# Designing an antibody Fv against ApaG

The target is the bacterial protein ApaG: MHTTDSQPSARPDTPPDIEVIAVPTFLAQHSDVTQNRFVFAYSITLHNRGHEAARLLERHWIITHADGQTEVVRGPGVVGEQPLLEPGASYTYSSGAVIPTPVGTMHGDYLFVRANGERFTVPIPSFTLSIPRVLH

The starting Fv, with its heavy chain (HC) and light chain (LC) each numbered sequentially: VH: EVQLQESGPSLVKPSQTLSLTCSVTGDSIAANYWSWIRKFPGNKLEYMGYILFDGITQYHPSLKSRISITRDTSKNQHYLQLSSVTTEDTATYYCANDELDYWGEGTLVTVSA VL: DIVLTQSPATLSVTPGDSVSLSCRASQSVENFLHWYQQKSHESPRLLIKYATESVSGIPSRFSGSGSGTDFTLSINSVETEDFGMYFCQQDKRFPWTFGGGTKLEIK

Here is the predicted structure of the unmutated complex.
């Protein structure tokens, strides 16, 4: 059941401990449309909104091409690091994706650990990889 | 392909320090984190601890006073030291990657007078 | 420490049977539960990760289900190569722990 976008009534919600913001950019200069090679950069900002420090351990990406094919990427850290996010801290990194279609999507999660050894996942909201479109 | 191989003595006397080496090929230990696990007689598995690629370690609480996991990224090796061993430490010792999907062959270490 | 209790301790079956192996956690591990096979003189082999996710190179007859505290590894039509030990493992909270194992043996 979906409601309007009004605030849920008085529920004692905890916002997500780690906020994830993704900003993709098409890299035309690194792409080759004639070879179906579409290169994107994406900038990820992780912001710890919680009251406890958390360390990023692993990334997990699901990349879907416009033709429906999927790629799964899972591995330790991001860009060779496993950053510790203190309460209130932000961490930003950039990476790239190459897909064989002019449009696709990415989503996934990050695996984090708290000082007490508890692991938890942080979802990465889906975002679109798309070439620019010019309408006339 | 990632491959792991344990090496070290197969026999250690009580009260000595057990020292093992894990050699990793096909990947750099500076880009991953690595685990030590042991299997006792009777098929009981125990996760001993790990070392992250920035050198931070986490150890099983029951071993914390006796265990040290270290690394040498120039040799692509990581090491287990377990001090003050007793016959209760007799086990097959494995190194493994972070997801525990690549394991070494294991090395049996017997602690006996 | 989170205790993982596997049952049965031993399961005797004829090749071709379908079987289910149980793992119960003393507290919720969410989906941080993984299944391993270990045959004699071999290292453990990851079969299922995160309770239900398939692992590349593992036959499709292996599947996992469950979340929270109750987990099941299913083997559809057991083959002779499947006999051996099966362990569950949790990595929700440190120290990470293994179950005591289920031995799958020929009847």
């Amino acid at each position: 059941m979906h409601t309007t976008d009004s605030q849920p009534s008085a529920r004692p919600d905890t916002p997500p401990d780690i906020e994830v913001i993704a900003v993709p950019t098409f890299l035309a200069q690194h792409s080759d449309v004639t070879q179906n090679r579409f290169v994107f950069a994406y900038s990820i900002t992780l912001h710890n909104r919680g009251h406890e420090a958390a360390r990023l351990l692993e990334r997990h990406w699901i990349i879907t091409h416009a033709d429906g094919q999927t790629e799964v990427v899972r591995g330790p850290g991001v860009v060779g690091e496993q950053p510790l996010l203190e309460p209130g801290a932000s961490y930003t990194y950039s990476s790239g994706a190459v897909i064989p279609t002019p449009v696709g999507t990415m989503h996934g999660d990050y695996l984090f650990v708290r000082a007490n050894g508890e692991r938890f996942t942080v979802p990465i909201p889906s975002f679109t990889l798309s070439i620019p479109r010019v309408l006339h | 392909e990632v491959q792991l191989q344990e090496s070290g003595p197969s026999l250690v006397k009580p009260s000595q320090t057990l020292s093992l080496t894990c050699s990793v090929t096909g990947d750099s230990i500076a880009a991953n984190y690595w685990s030590w696990i042991r299997k006792f007689p009777g098929n009981k598995l125990e996760y001993m601890g790990y070392i992250l690629f920035d050198g931070i370690t986490q150890y099983h609480p029951s071993l914390k006073s006796r265990i040290s996991i270290t690394r040498d990224t120039s040799k692509n090796q990581h090491y287990l030291q377990l001090s003050s061993v007793t016959t209760e430490d007799t086990a097959t010792y494995y190194c493994a990657n972070d997801e525990l999907d690549y394991w070494g062959e294991g090395t049996l270490v017997t602690v006996s007078a | 420490d989170i205790v993982l209790t596997q049952s049965p301790a031993t399961l005797s079956v004829t090749p071709g049977d379908s079987v289910s192996l149980s793992c119960r956690a003393s507290q919720s591990v969410e989906n941080f539960l993984h299944w391993y096979q270990q045959k004699s003189h071999e290292s453990p082999r990851l079969l299922i990760k995160y309770a239900t996710e398939s692992v590349s190179g593992i036959p499709s007859r292996f599947s996992g289900s469950g979340s929270g505290t109750d987990f099941t590894l299913s083997i559809n039509s057991v083959e002779t190569e499947d006999f051996g030990m099966y362990f569950c493992q949790q990595d929700k909270r440190f120290p990470w722990t293994f179950g005591g194992g289920t031995k799958l043996e020929i009847k």

Every structure and every change in binding described here comes from computation, not measurement.

## Step 1: HC N32D and LC R93K

What happens when HC N32D adds a negative charge and LC R93K exchanges one basic residue for another?

Prediction: The variant ranks far lower than the starting design, which remains the reference, meaning the best design so far. Originally, HC N32 rests against target P76 and LC R93 forms a salt bridge with target E118. The variant cannot be placed reliably on ApaG, so we have no new contacts to inspect and cannot blame either mutation individually.

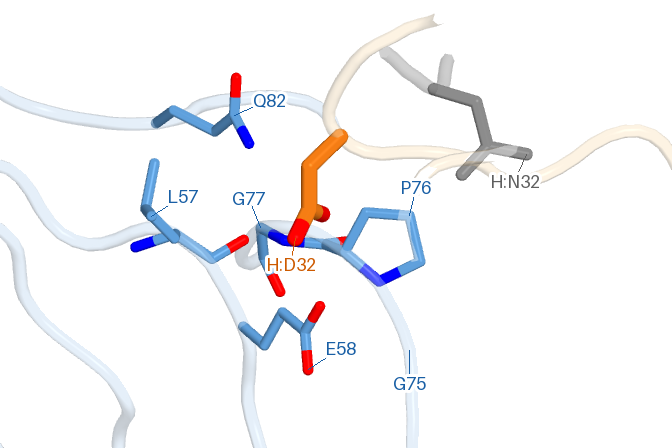
HC N32D laid onto the earlier pose near target E58, P76 and G77, with the old side chain gray, the new one orange and target residues blue. The close-ups each come from a single predicted structure, whose polar contacts are dashed; the discussion ignores those that don't recur across predictions.

## Step 2: HC D98Y

What does HC D98Y, an acid-to-aromatic mutation in CDR-H3, do?

Prediction: The ranking is about the same, and the reference stays. HC D98 sits close to target E58, another negative charge, whereas tyrosine is neutral and packs against target L57. Both differences sound helpful, so the contacts leave the lack of gain unexplained.

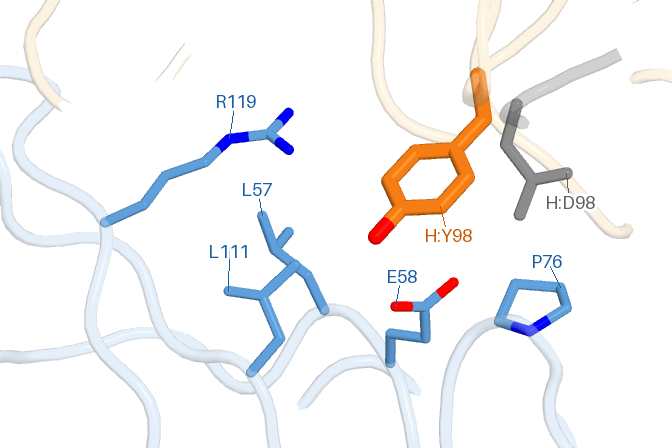
HC D98Y with target L57, E58 and P76.

## Step 3: HC L52F and LC R93K

How does the Fv respond to HC L52F together with LC R93K?

Prediction: It is predicted to bind far worse, and both mutations are dropped. In the reference, HC L52 lies against target R55 and LC R93 pairs with target E118. No dependable complex emerges for the variant. LC R93K also appeared in step 1, but it has not been tested alone, so the cause remains open.

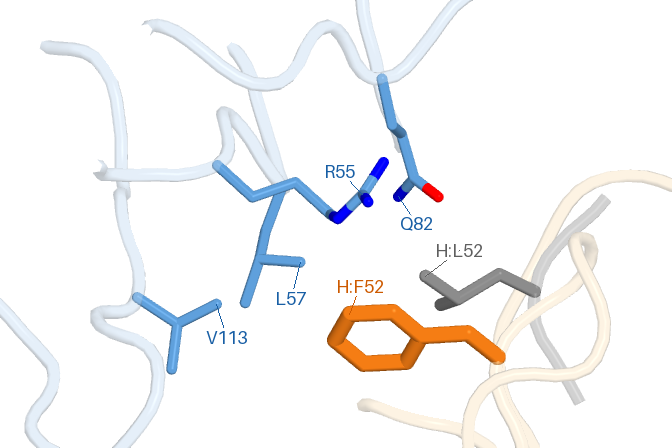
HC L52F with target R55, L57, Q82 and V113.

## Step 4: LC F32H

What follows when LC F32H puts a smaller, more polar ring in CDR-L1?

Prediction: The mutation is predicted to impair binding severely and is discarded. LC F32 packs against target L111, R119 and F120, while the histidine variant has no trustworthy binding pose. This patch probably needs the broad nonpolar face that phenylalanine offers.

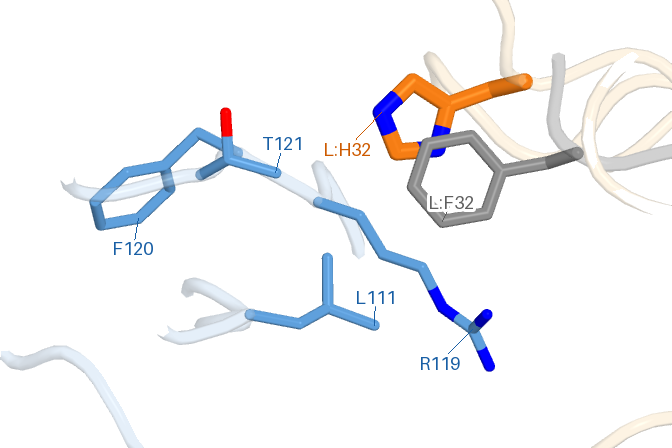
LC F32H with target L111, R119, F120 and T121.

## Step 5: LC W96F

And if LC W96F shrinks an aromatic residue in CDR-L3?

Prediction: This design is predicted to bind better and becomes the reference. Tryptophan and phenylalanine both pack against target R119, so the contact partner does not explain the gain. Perhaps the smaller ring fits more easily beside the arginine.

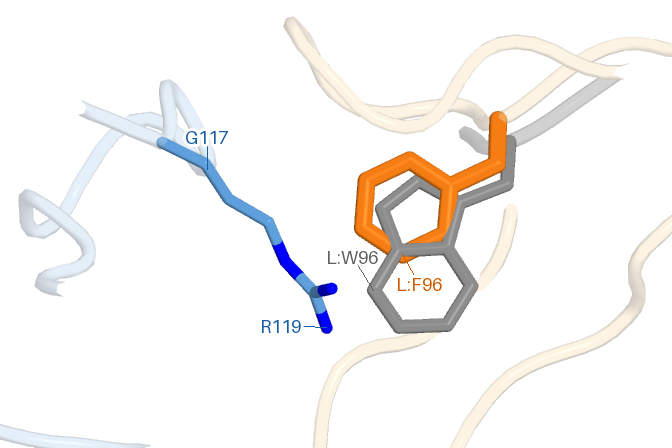
LC W96F with target G117 and R119.

## Step 6: LC F32K

What does a flexible, positive side chain do when introduced by LC F32K?

Prediction: The variant is far inferior by the score and is set aside. The packing of LC F32 on target L111, R119 and F120 gives way to an uncertain pose. Lysine might be repelled by R119, but the simpler inference, covering histidine too, is that this site needs a hydrophobic ring.

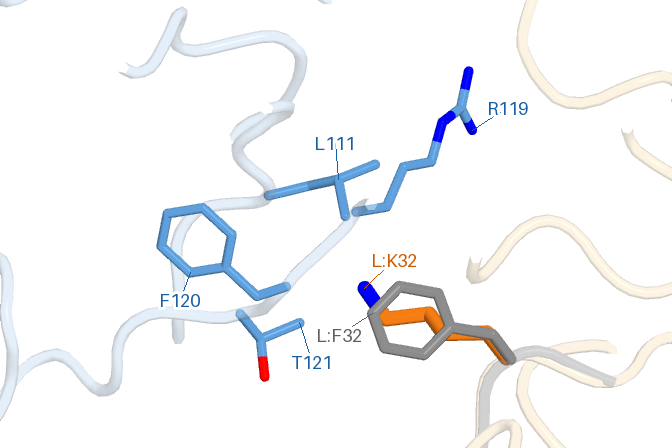
LC F32K laid onto the earlier pose beside target L111, R119, F120 and T121.

## Step 7: LC F94W

What is the effect of enlarging a CDR-L3 ring through LC F94W?

Prediction: It is predicted to boost binding, and the reference now includes it. Both residues pack against target G117 and make a backbone-to-backbone hydrogen bond with it. Glycine has no side chain, so the wider ring may cover more of the exposed loop backbone. Elsewhere, HC N32 regains its packing on target P76.

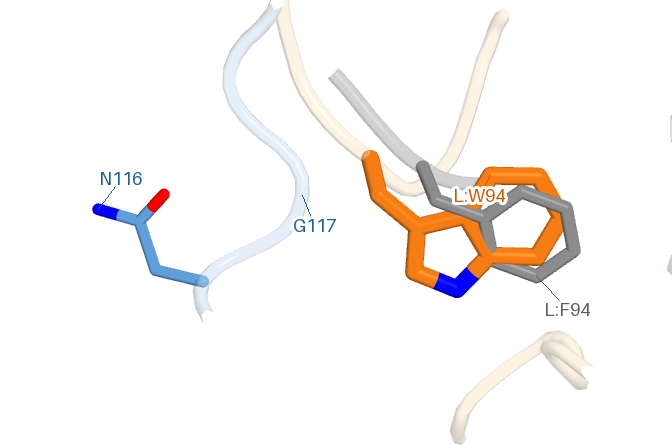
LC F94W with target N116 and G117.

## Step 8: HC A31N and HC Q58M

How do HC A31N in CDR-H1 and HC Q58M in CDR-H2 fare together?

Prediction: The pair ranks higher and is carried forward. HC position 31 only grazes target P76, before and after. HC Q58 brushes target G117, and methionine extends that light contact to A115. Meanwhile, LC W94 loses its backbone hydrogen bond to G117. These small shifts do not explain the gain or show which mutation supplies it.

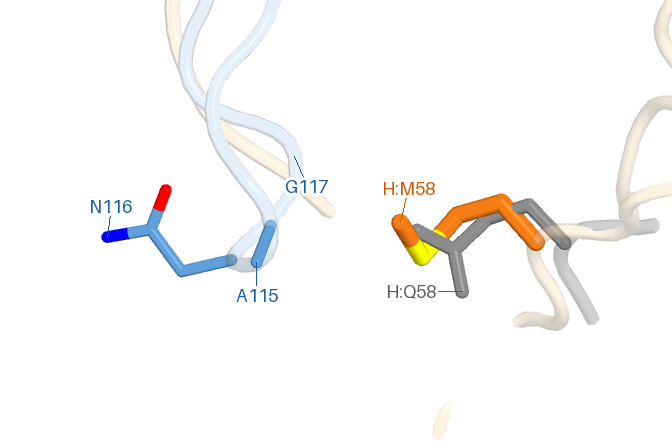
HC Q58M with target A115, N116 and G117.

## Step 9: HC N32D, HC E99A, LC R93K and LC F96T

What happens when HC N32D and LC R93K are combined with HC E99A and LC F96T?

Prediction: The combination is predicted to improve binding, and all four enter the reference. HC D32 packs on target P76, which the asparagine was by now only skimming. HC A99 makes no steady contact, whereas E99 pressed its negative charge against target E58. LC K93 still packs on target E118 but lacks the salt bridge. LC T96 gives up the ring's contact with target R119, and LC D91 gains packing there.

Relief of repulsion at E58 is plausible, though no mutation is isolated. Notice that the pair from step 1 is tolerated here: its effect depends on the surrounding sequence.

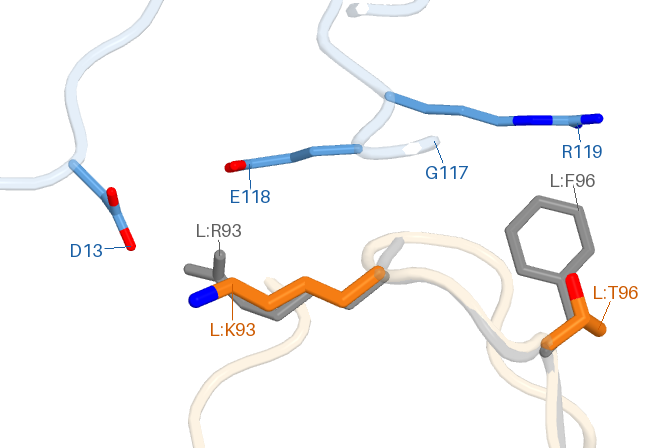
LC R93K and LC F96T with target G117, E118 and R119.

## Step 10: HC N31M and HC D98K

What comes of pairing HC N31M with the charge reversal HC D98K?

Prediction: The design is predicted to bind much worse, so the reference holds. HC M31 trades a glancing contact with target P76 for packing on G80 and E81, and HC K98 turns repulsion from target E58 into a salt bridge. However, HC D32 leaves P76, and HC Y33 loses its packing and hydrogen bond with E58, which now bonds to LC Y50. The new contacts may cost more in displaced ones than they return.

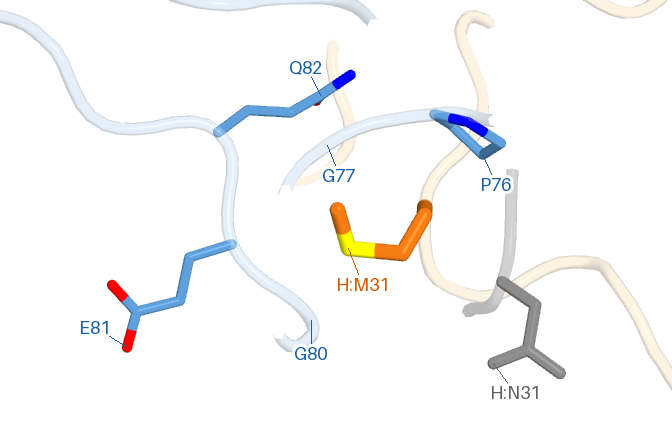
HC N31M with target P76, G80 and E81.

## Step 11: HC F53G

What if HC F53G removes a CDR-H2 side chain entirely?

Prediction: The mutation is predicted to diminish binding and is not kept. HC F53 spreads across target P76, G77, G80, E81 and Q82, with a backbone hydrogen bond to Q82. Glycine retains only a faint contact with Q82, and HC Y33 also loses its hold on target E58 and P76. This loop seems to need a side chain to cover it.

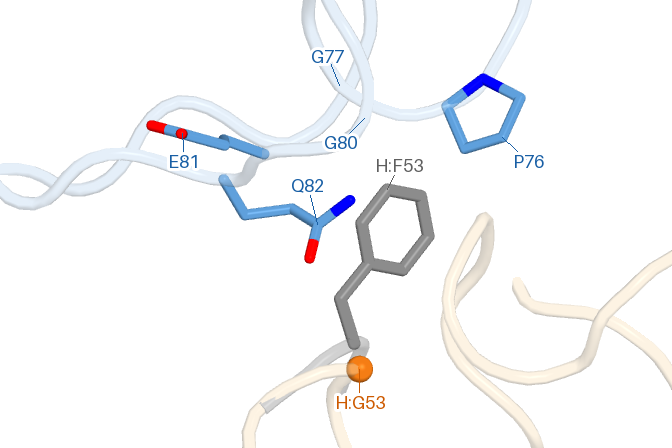
HC F53G with target P76, G77, G80, E81 and Q82.

## Step 12: HC Y50R, LC K49V, LC Y50R and LC K92R

How does ApaG receive HC Y50R, LC K49V, LC Y50R and LC K92R together?

Prediction: The variant ranks lower and is dropped. LC V49 removes a positive charge near target R74, but LC R50 puts one back where tyrosine had packed. HC R50 brings another close to target R119, which its tyrosine had touched lightly. LC R92 keeps the salt bridge to target E118 but loses one hydrogen bond to the R119 backbone. Repulsion between arginines is a likely contributor, although the four effects cannot be separated.

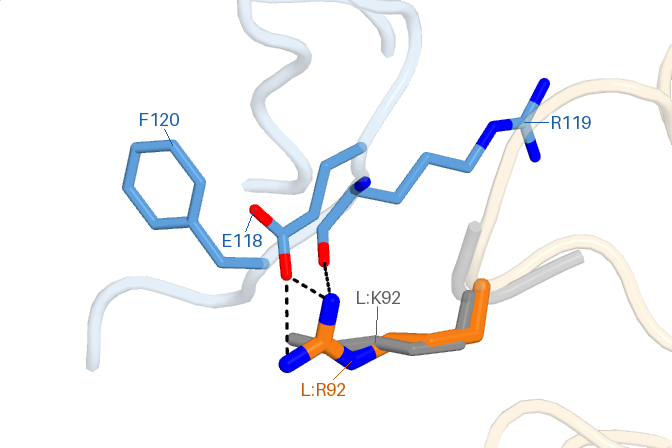
LC K92R with target E118, R119 and F120.

## Step 13: HC D98G

What does the smallest residue do in CDR-H3, introduced as HC D98G?

Prediction: This design is superior by the score and becomes the reference. Glycine makes no lasting target contact and removes the acid beside target E58, while HC Y33 stops packing on target L57. Tyrosine also removed that charge without a gain, as did lysine in a pair that ranked far lower, both in earlier backgrounds. Glycine's small size or backbone freedom may therefore matter too.

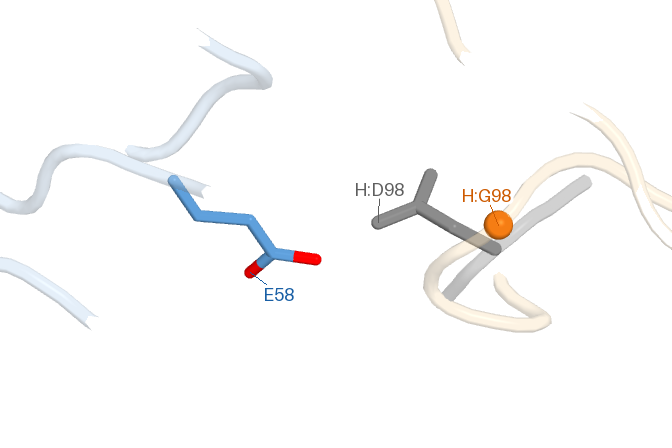
HC D98G with target E58.

## Step 14: HC N31A, HC D32N, HC M58F and LC E53Q

Where do two reversions, HC N31A and HC D32N, lead alongside HC M58F and LC E53Q?

Prediction: Binding is predicted to be about unchanged, and the reference stays. HC positions 31 and 32 keep their contacts with target P76. HC F58 packs on target V113 and G117, replacing methionine's light contacts, and HC Y50 gains a hydrogen bond to target R119. LC Q53 reduces the salt bridge with target R74 to a hydrogen bond. Gains and losses may cancel.

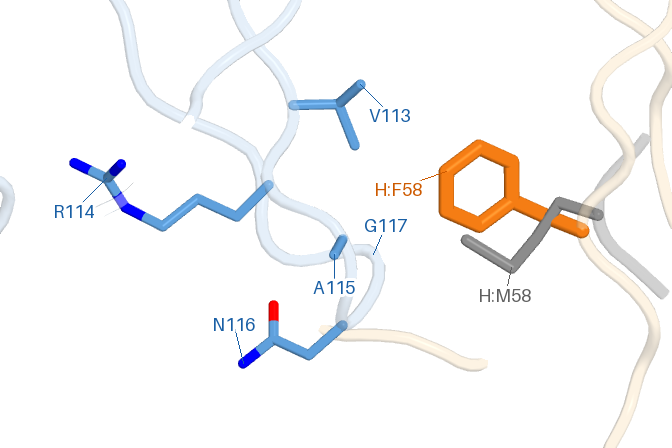
HC M58F with target V113, A115, N116 and G117.

## Step 15: HC N31Y, HC F53I, HC I56T and LC Y50F

What is the combined effect of HC N31Y, HC F53I, HC I56T and LC Y50F?

Prediction: The variant ranks about level with the reference and is not adopted. HC I53 covers less of the target loop than phenylalanine but keeps G80, Q82 and the backbone hydrogen bond. HC Y31 grazes target G80 as well as P76, HC T56 stays marginal at target R55, and LC F50 still packs on target R74. LC K49 gains a salt bridge to target E58. Isoleucine, unlike glycine, may supply enough bulk at HC 53, though the other mutations could be compensating.

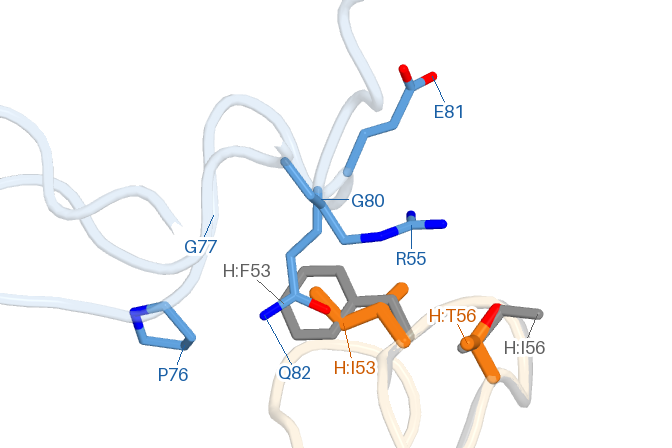
HC F53I and HC I56T with target R55, P76, G80 and Q82.

## Step 16: LC Y50F

What does LC Y50F do on its own?

Prediction: Its rank is essentially unchanged, so the reference keeps tyrosine. Either ring packs against target R74, suggesting that the aromatic face does the work and the hydroxyl adds little.

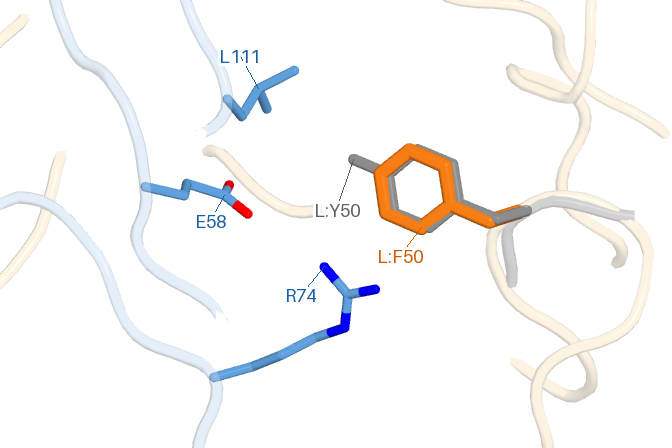
LC Y50F with target E58, R74 and L111.

## Step 17: HC L52F and HC D54N

What happens when CDR-H2 takes both HC L52F and HC D54N?

Prediction: The pair is predicted to impair binding and is discarded. HC F52 keeps leucine's contacts with target R55 and L57 but exchanges Q82 for V113, while HC Y33 picks up Q82. Neutral HC N54 loses the salt bridge to R55 and scarcely reaches it. That loss is a plausible cause, but L52F also appeared in step 3 and may share responsibility.

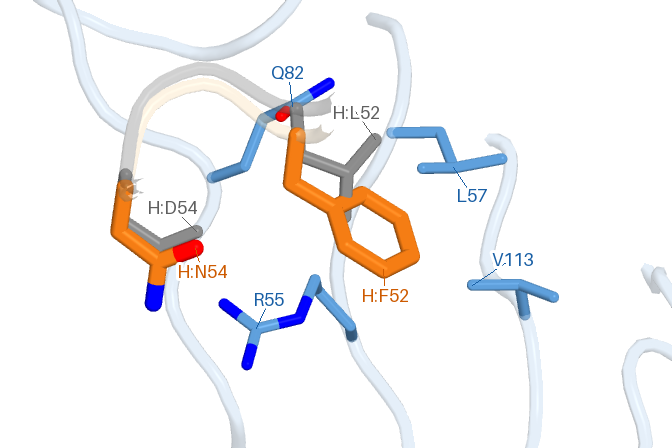
HC L52F and HC D54N with target R55, L57, Q82 and V113.

## What ApaG wants from a binder

The best design overall comes from step 13. It ranks far higher than the start and has a confidently predicted interface. It carries HC A31N, N32D, Q58M, D98G and E99A, with LC R93K, F94W and W96T.

Its sequence is: VH: EVQLQESGPSLVKPSQTLSLTCSVTGDSIANDYWSWIRKFPGNKLEYMGYILFDGITMYHPSLKSRISITRDTSKNQHYLQLSSVTTEDTATYYCANGALDYWGEGTLVTVSA VL: DIVLTQSPATLSVTPGDSVSLSCRASQSVENFLHWYQQKSHESPRLLIKYATESVSGIPSRFSGSGSGTDFTLSINSVETEDFGMYFCQQDKKWPTTFGGGTKLEIK

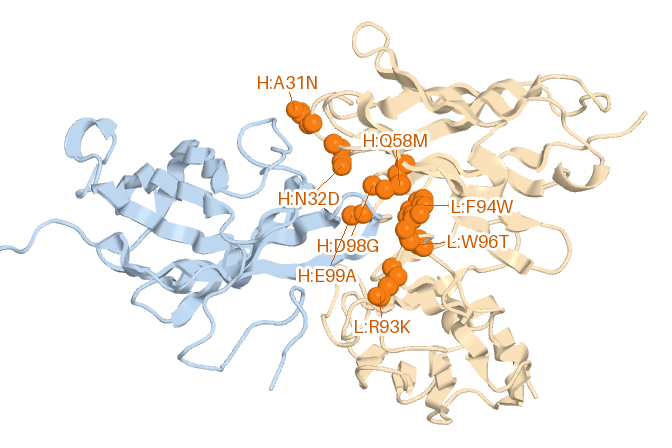
The final complex, with ApaG pale blue, the Fv pale orange and side chains that differ from the start as orange spheres.

The predictions favor hydrophobic cover at several sites: phenylalanine at LC 32 against target L111, R119 and F120, a bulky side chain at HC 53 over the target loop from P76 to Q82, and tryptophan at LC 94 on target G117. Tyrosine or phenylalanine suits LC 50, and leucine remains the safer choice at HC 52.

The preferred design also pairs opposite charges: HC D54 with target R55, LC E53 with target R74, LC D91 with target R119 and LC K92 with target E118. Near target E58, the predictions favor small, neutral residues at HC 98 and 99, with the hydrogen bond from HC Y33 preserved.

They argue against polar replacements at LC 32 and against stripping HC 53 of its side chain. Less certainly, since these mutations came in groups, they disfavor new arginines facing target R74 or R119, and a salt bridge to target E58 gained at the expense of HC Y33's contacts.